The binder covers a surface of a transcription regulator where exposed aromatic and aliphatic side chains lie among charged ones, spread over helices, strands and loops. The starting design, a helical minibinder of 77 residues, meets it mainly with its first two helices and the loop between them.

Target sequence: MSALGEQKRYSEMTKQELQQEIAELTEKARKAERMGMVNEYAVYERKIAMAKAYLLDPNDFQPGEIYEIEGDPGEYFKVRYLKGVFAWGYRLKGNGEEEALPISLLCKPNR

Starting design: GLSPVEQVARALRELLLDVKYIDPDEAHEAWFKRELRRQVEAILRRVRSPEVRREVEKAYREALAELERVFEERRRQ

All structures and outcomes here are computed, and none has been tested by experiment. Each trial edits the baseline, the best design so far, and is compared with it. Edits always refer to the binder.

## Trial 1: R37Y

Binder Arg37, in the second helix, forms a salt bridge with target Glu97 and lies near the like charge of target Arg91. With R37Y, predicted binding is essentially unchanged, and the baseline stays. The tyrosine makes no steady target contact, while binder Trp31 gains one with target Ala49. Losing an attraction and a repulsion together may roughly cancel.

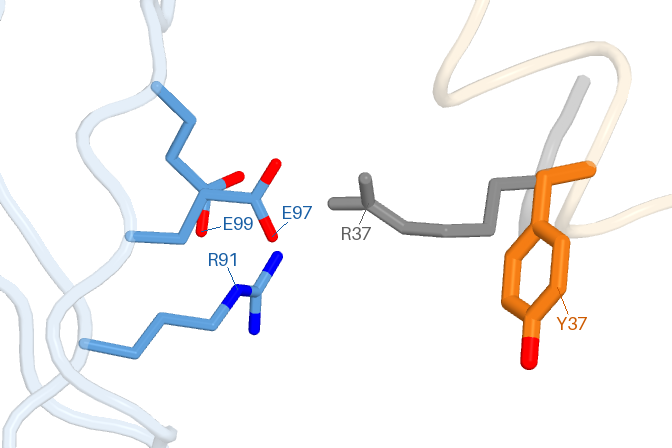
R37Y near target Arg91, Glu97 and Glu99, with the old side chain in gray, the new one in orange and target residues in blue. The close-ups each come from a single predicted structure, whose polar contacts are dashed; the text follows the consensus of the predictions, so the two can differ.

## Trial 2: A27V, R37E, R74K

A27V enlarges an alanine resting on target Phe86 and Trp88, R37E reverses the charge paired with target Glu97, and R74K replaces a third-helix arginine near target Arg9. Predicted binding is greatly reduced, and the edits are dropped. Val27 adds contact with target Lys83, but Glu37 and Lys74 find no steady partner, and packing on target Val43, Arg46 and Met50 thins elsewhere. No single edit can be blamed.

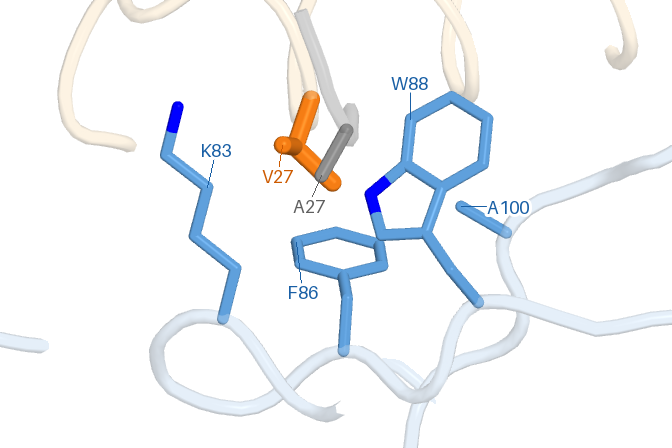
A27V with target Lys83, Phe86 and Trp88.

## Trial 3: Y21S, A27L, W31M

Y21S removes a ring lying against target Gln7 and Tyr10, and A27L adds bulk beside target Phe86 and Trp88. W31M replaces a tryptophan that touches target Arg46, Met50, Phe86, Leu101 and Pro102. This design is predicted to bind far worse and is discarded. It cannot be placed reliably on the target. Removing both aromatic rings may cost too much packing, though the effects are not separable.

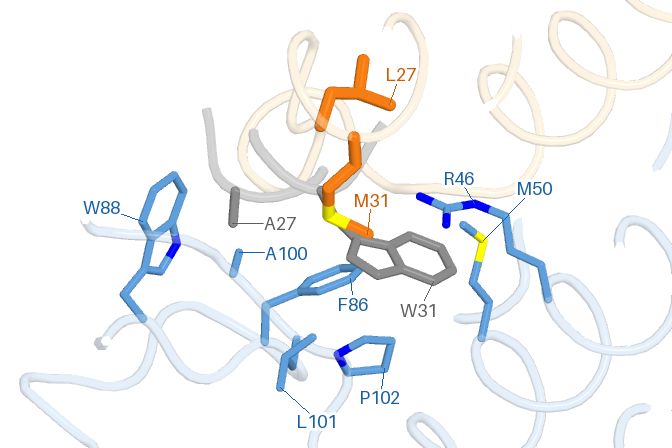
W31M and A27L among target Met50, Phe86, Trp88 and Pro102.

## Trial 4: D23W

Asp23, in the binder's loop, forms a salt bridge with target Arg9 and a hydrogen bond with target Ser11. D23W sharply reduces predicted binding and is not kept. No dependable bound arrangement emerges. Tryptophan is bulky and uncharged, so it probably cannot replace a small carboxylate that secures the loop.

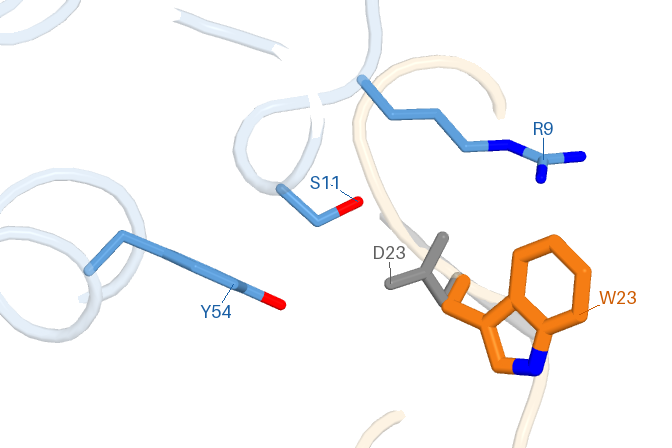
D23W beside target Arg9, Ser11 and Tyr54.

## Trial 5: Y21L

Tyr21, at the end of the binder's first helix, lies against target Gln7 and Tyr10 and shares a backbone hydrogen bond with the latter. Predicted binding is improved by Y21L, which enters the baseline. Leucine keeps the same partners and the backbone bond, so the contacts do not explain the gain. They do suggest that an aromatic ring is unnecessary here.

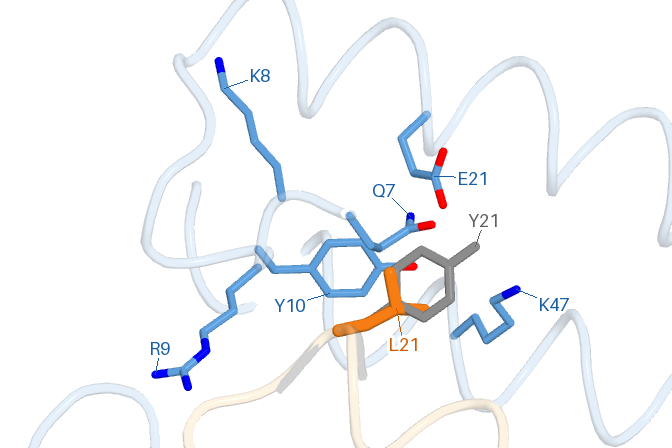
Y21L with target Gln7, Arg9, Tyr10 and Lys47.

## Trial 6: L15P

L15P replaces a leucine in the binder's first helix that rests against target Arg46. The variant is predicted to bind much worse, so leucine stays. Proline still touches Arg46, which points to the backbone as the likely cause. Lacking an amide hydrogen, proline may distort the helix that presents the neighboring interface residues.

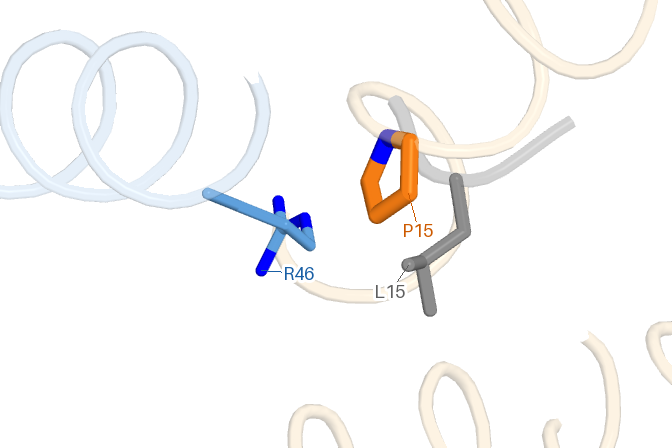
L15P next to target Arg46.

## Trial 7: D18E

Binder Asp18, in the first helix, forms salt bridges with target Arg46 and Lys47 and also lies against Lys47. D18E improves predicted binding and is carried forward. Glutamate keeps the Arg46 bridge and the Lys47 packing but gives up the Lys47 bridge. Binder Glu14 loses contact with target Val43, and binder Trp31 with target Arg46 and Met50. These losses do not account for an improvement, although the longer side chain may reach Arg46 with less strain.

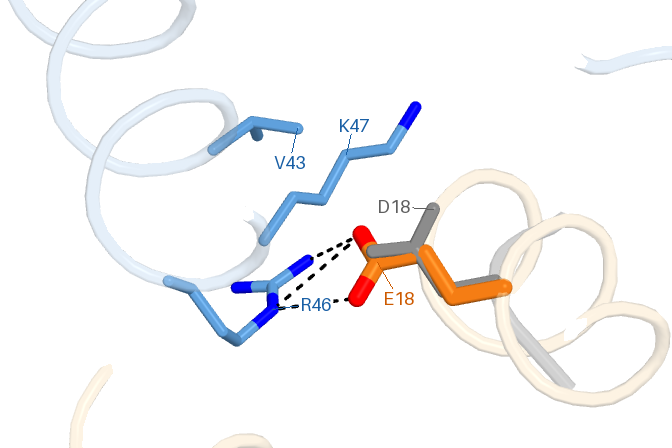
D18E facing target Val43, Arg46 and Lys47.

## Trial 8: H28N

His28, in the binder's second helix, sits against target Met50 and Phe86 and hydrogen-bonds to target Tyr54. With H28N, predicted binding is strongly reduced, and the baseline stands. Asparagine retains only Phe86, although binder Trp31 regains Met50. Histidine probably suits this site because its ring provides both a packing surface and a well-placed polar atom.

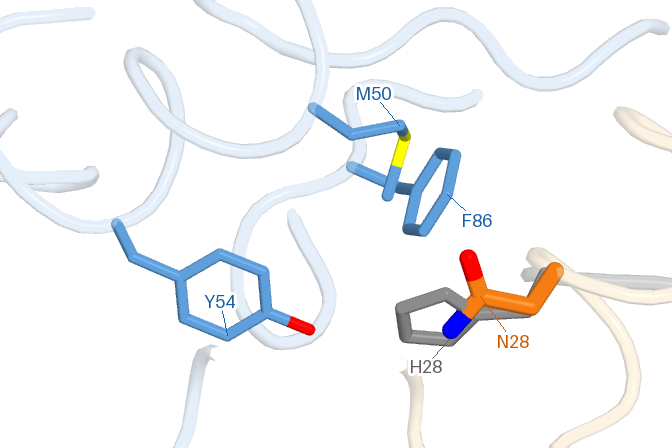
H28N with target Met50, Tyr54 and Phe86.

## Trial 9: A27D, W31F, F32Y

All three edits lie in the second helix. A27D puts an acid where alanine touches target Phe86 and Trp88, W31F shrinks a ring now contacting target Phe86, Leu101, Pro102 and Leu105, and F32Y alters a residue with no steady target partner. The combination is predicted to bind better and becomes the baseline.

Asp27 keeps the alanine's contacts, adds a salt bridge with target Lys83 and hydrogen-bonds to Trp88. Phe31 leaves Leu105 but reaches target Arg46 and Met50, and Tyr32 also meets Met50. Nearby, binder Arg34 gains a bridge to target Glu97. Better charge pairing and fuller coverage of Met50 are plausible reasons, but the credit belongs to the set.

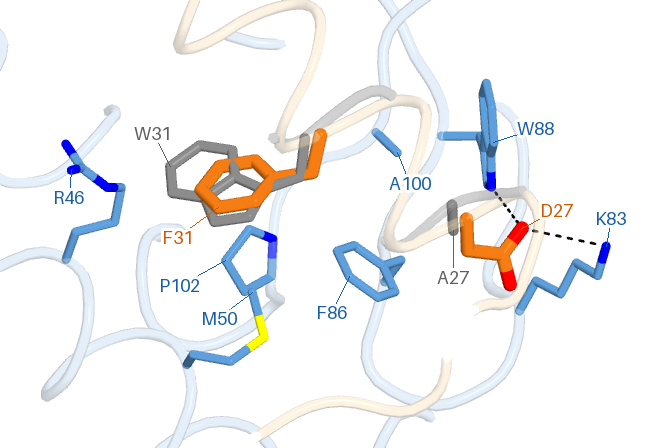
W31F and A27D among target Arg46, Met50, Lys83, Phe86 and Trp88.

## Trial 10: L15Y, I22W, R34K

L15Y replaces a leucine that now only grazes target Arg46, and I22W enlarges a loop residue resting on target Tyr10 and Met50. R34K shortens a side chain paired with target Glu97 and Glu99. Predicted binding is heavily reduced, and none of the edits is retained.

Tyr15 lies against Arg46, and Lys34 keeps both salt bridges. Trp22 leaves Tyr10 and spreads over target Met50, Tyr54, Val85, Phe86 and Pro102, while binder Asp23 loses its bonds to target Arg9 and Ser11. A displaced loop could explain the result, though the edits are not tested separately.

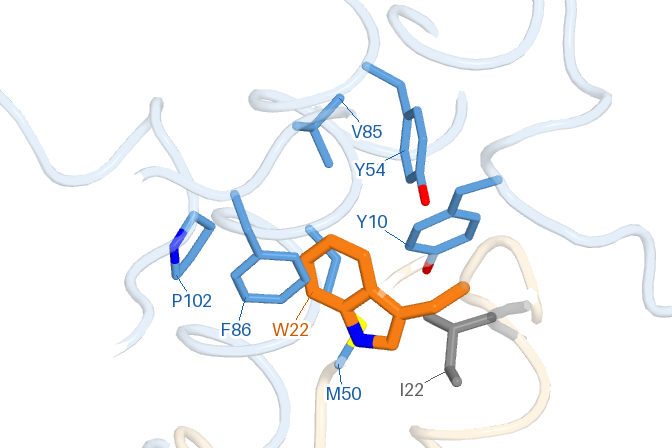
I22W with target Tyr10, Met50, Tyr54, Val85, Phe86 and Pro102.

## Trial 11: E35H

Glu35, in the binder's second helix, lies along target Arg46 and forms a salt bridge with it. The E35H design is predicted to bind far worse and is set aside. Histidine keeps the packing but not the bridge, and binder Asp27 loses target Lys83. Despite some new contacts elsewhere, the negative charge beside Arg46 appears hard to spare.

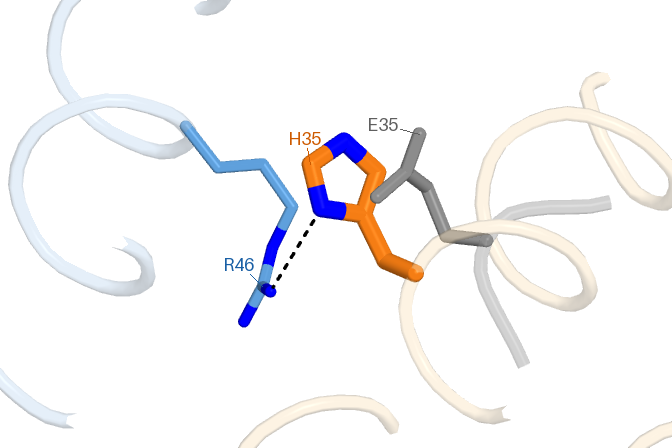
E35H beside target Arg46.

## Trial 12: R10L

Arg10, in the binder's first helix, touches target Asn39 and pairs with target Glu40. R10L leaves predicted binding about the same, so the baseline keeps arginine. Leucine has no lasting contact with the target. The lost salt bridge probably contributes little, as is common for exposed pairs at the edge of an interface.

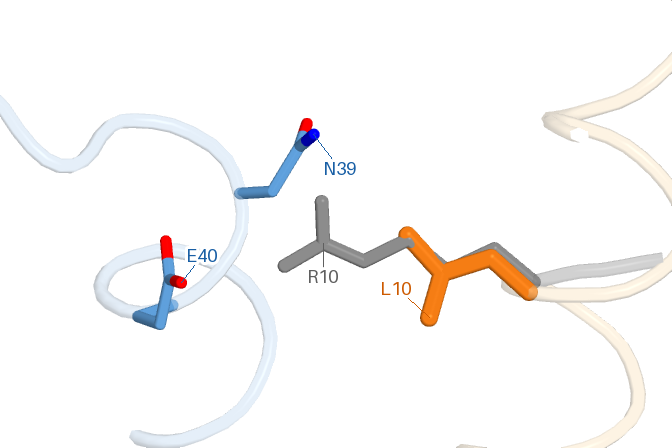
R10L near target Asn39 and Glu40.

## Trial 13: R34Y

Binder Arg34 bridges target Glu97 and Glu99 from the second helix, close to the like charge of target Arg91. Predicted binding is greatly reduced by R34Y, which is not adopted. Tyrosine rests on target Glu99 and Leu101 but forms no salt bridge, and binder His28 and Tyr32 lose target Met50. Pairing with the acids seems to matter more than avoiding Arg91.

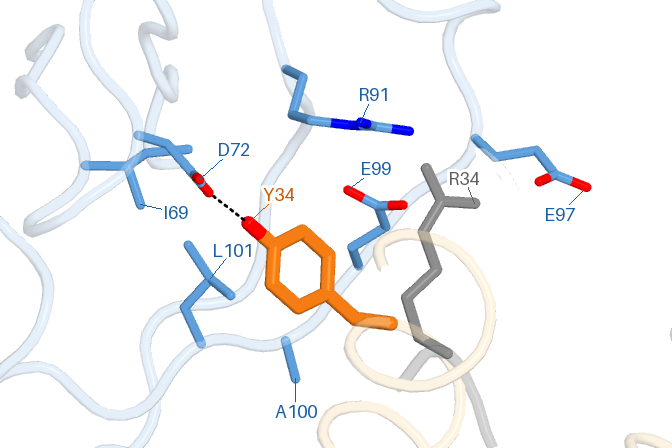
R34Y among target Arg91, Glu97, Glu99 and Leu101.

## Trial 14: A30T

A30T adds a branch and a hydroxyl to a second-helix alanine that touches target Trp88. Predicted binding is effectively unchanged, and alanine stays. Threonine meets the same ring and gains no other partner, suggesting that the site has room for a slightly larger residue but does not reward this one.

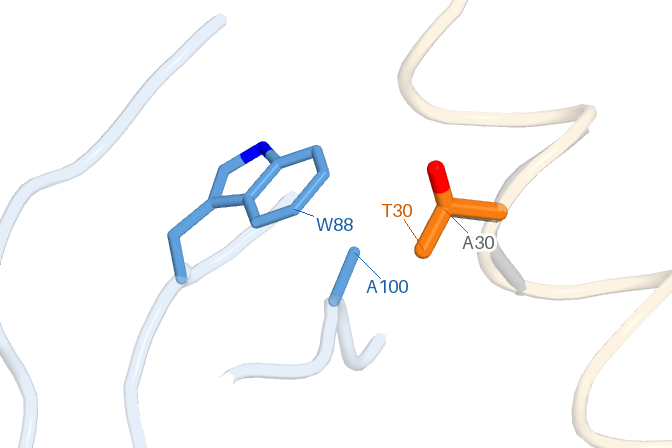
A30T with target Trp88 and Ala100.

## Trial 15: E35K

E35K reverses the charge of the binder glutamate that pairs with target Arg46. The design is predicted to bind much worse and is dropped. Its position on the target is too uncertain for contacts to be assigned. Like histidine, lysine removes the salt bridge, and it probably repels Arg46 as well.

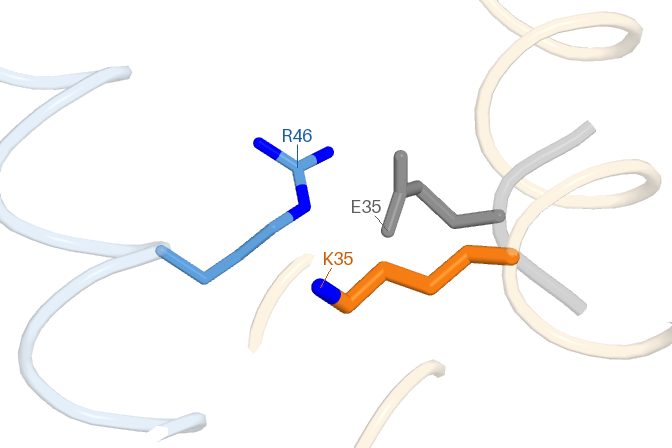
E35K next to target Arg46.

## Trial 16: H28V

H28V places a branched aliphatic residue where binder His28 contacts target Met50, Tyr54 and Phe86. Predicted binding is sharply reduced, so histidine remains. Valine holds only Phe86, and neighboring binder Asp27 loses both its Phe86 contact and its hydrogen bond to target Trp88. As with asparagine, the smaller side chain seems unable to span the site.

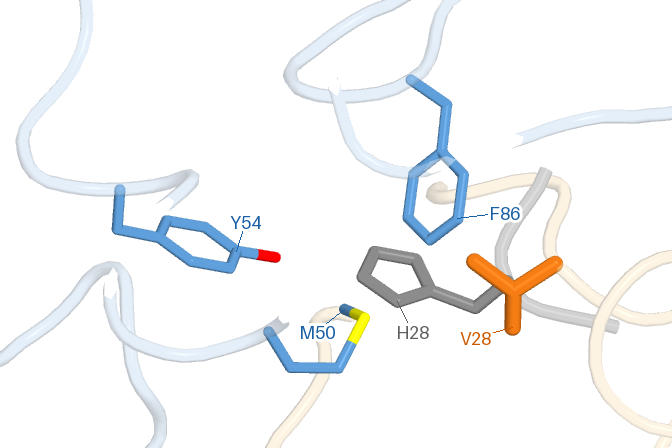
H28V facing target Met50, Tyr54 and Phe86.

## Trial 17: E18L

Binder Glu18 pairs with target Arg46 and lies against target Lys47. With E18L, the design is predicted to bind far worse, and the edit is discarded. No reliable complex is obtained. Aspartate and glutamate both bridge to Arg46, whereas leucine cannot, so this basic patch probably requires an acid.

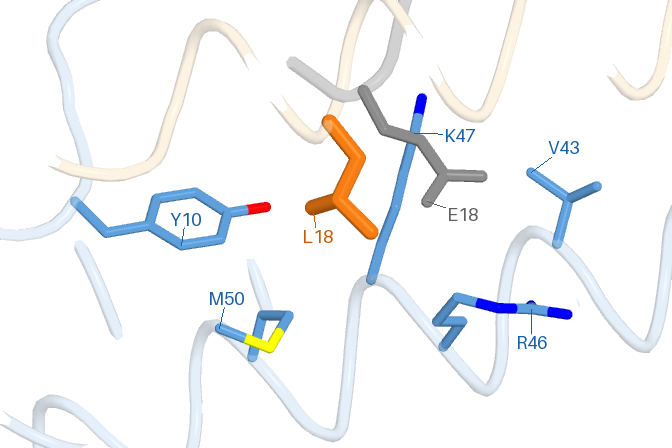
E18L among target Val43, Arg46, Lys47 and Met50.

## Trial 18: P24Q, H28S, F31L

P24Q replaces a loop proline that just brushes target Arg9, and H28S removes the ring contacting target Met50, Tyr54 and Phe86. F31L replaces the ring set among target Arg46, Met50, Phe86, Leu101 and Pro102. Predicted binding is strongly reduced, and the baseline is retained. Gln24 stays marginal, Ser28 and Leu31 each keep only Phe86, and binder Tyr32 loses Met50. The hydrophobic center is probably underfilled. The other His28 variants suggest that H28S could suffice, leaving the cost of F31L uncertain.

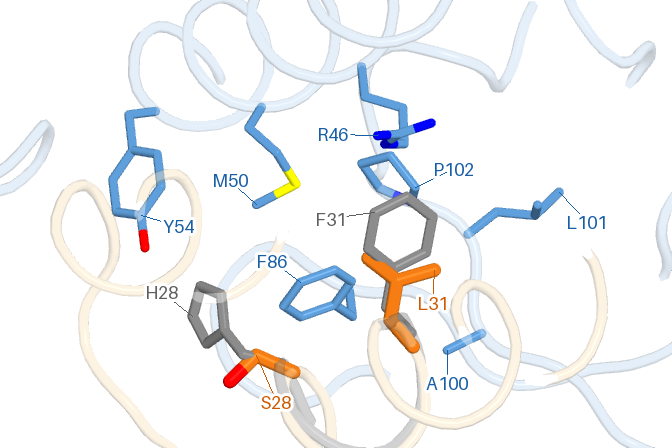
F31L and H28S with target Met50, Tyr54, Phe86, Leu101 and Pro102.

## The final design

The best design is the baseline from trial 9, carrying D18E, Y21L, A27D, W31F and F32Y. It is predicted to bind far better than the starting design, and its interface is modelled with confidence.

Final sequence: GLSPVEQVARALRELLLEVKLIDPDEDHEAFYKRELRRQVEAILRRVRSPEVRREVEKAYREALAELERVFEERRRQ

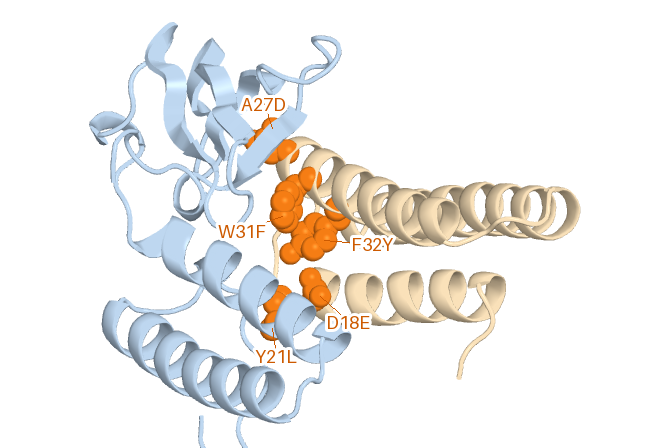
The final complex, with the target in pale blue, the binder in pale orange and side chains that differ from the start as orange spheres.

## What the target wants from a binder

The predictions favor a well-filled hydrophobic center bordered by matched charges. Over target Met50 and Phe86, they favor binder His28, which also bonds to target Tyr54, and an aromatic residue at position 31. Phe31 is supported only in combination with Tyr32 and Asp27, the latter pairing with target Lys83.

Target Arg46 calls for acids at binder positions 18 and 35, with glutamate preferred to aspartate at 18. Target Glu97 and Glu99 favor a positive side chain at binder position 34. Against target Arg9, Tyr10 and Ser11, the favored arrangement is binder Leu21, Ile22 and Asp23, with leucine preferred to tyrosine at 21.

Binder positions 10, 30 and 37 tolerate the single edits tried, without predicted gain. The predictions disfavor proline at position 15, tryptophan at 23, smaller residues at 28, and loss of the charge at 18, 34 or 35.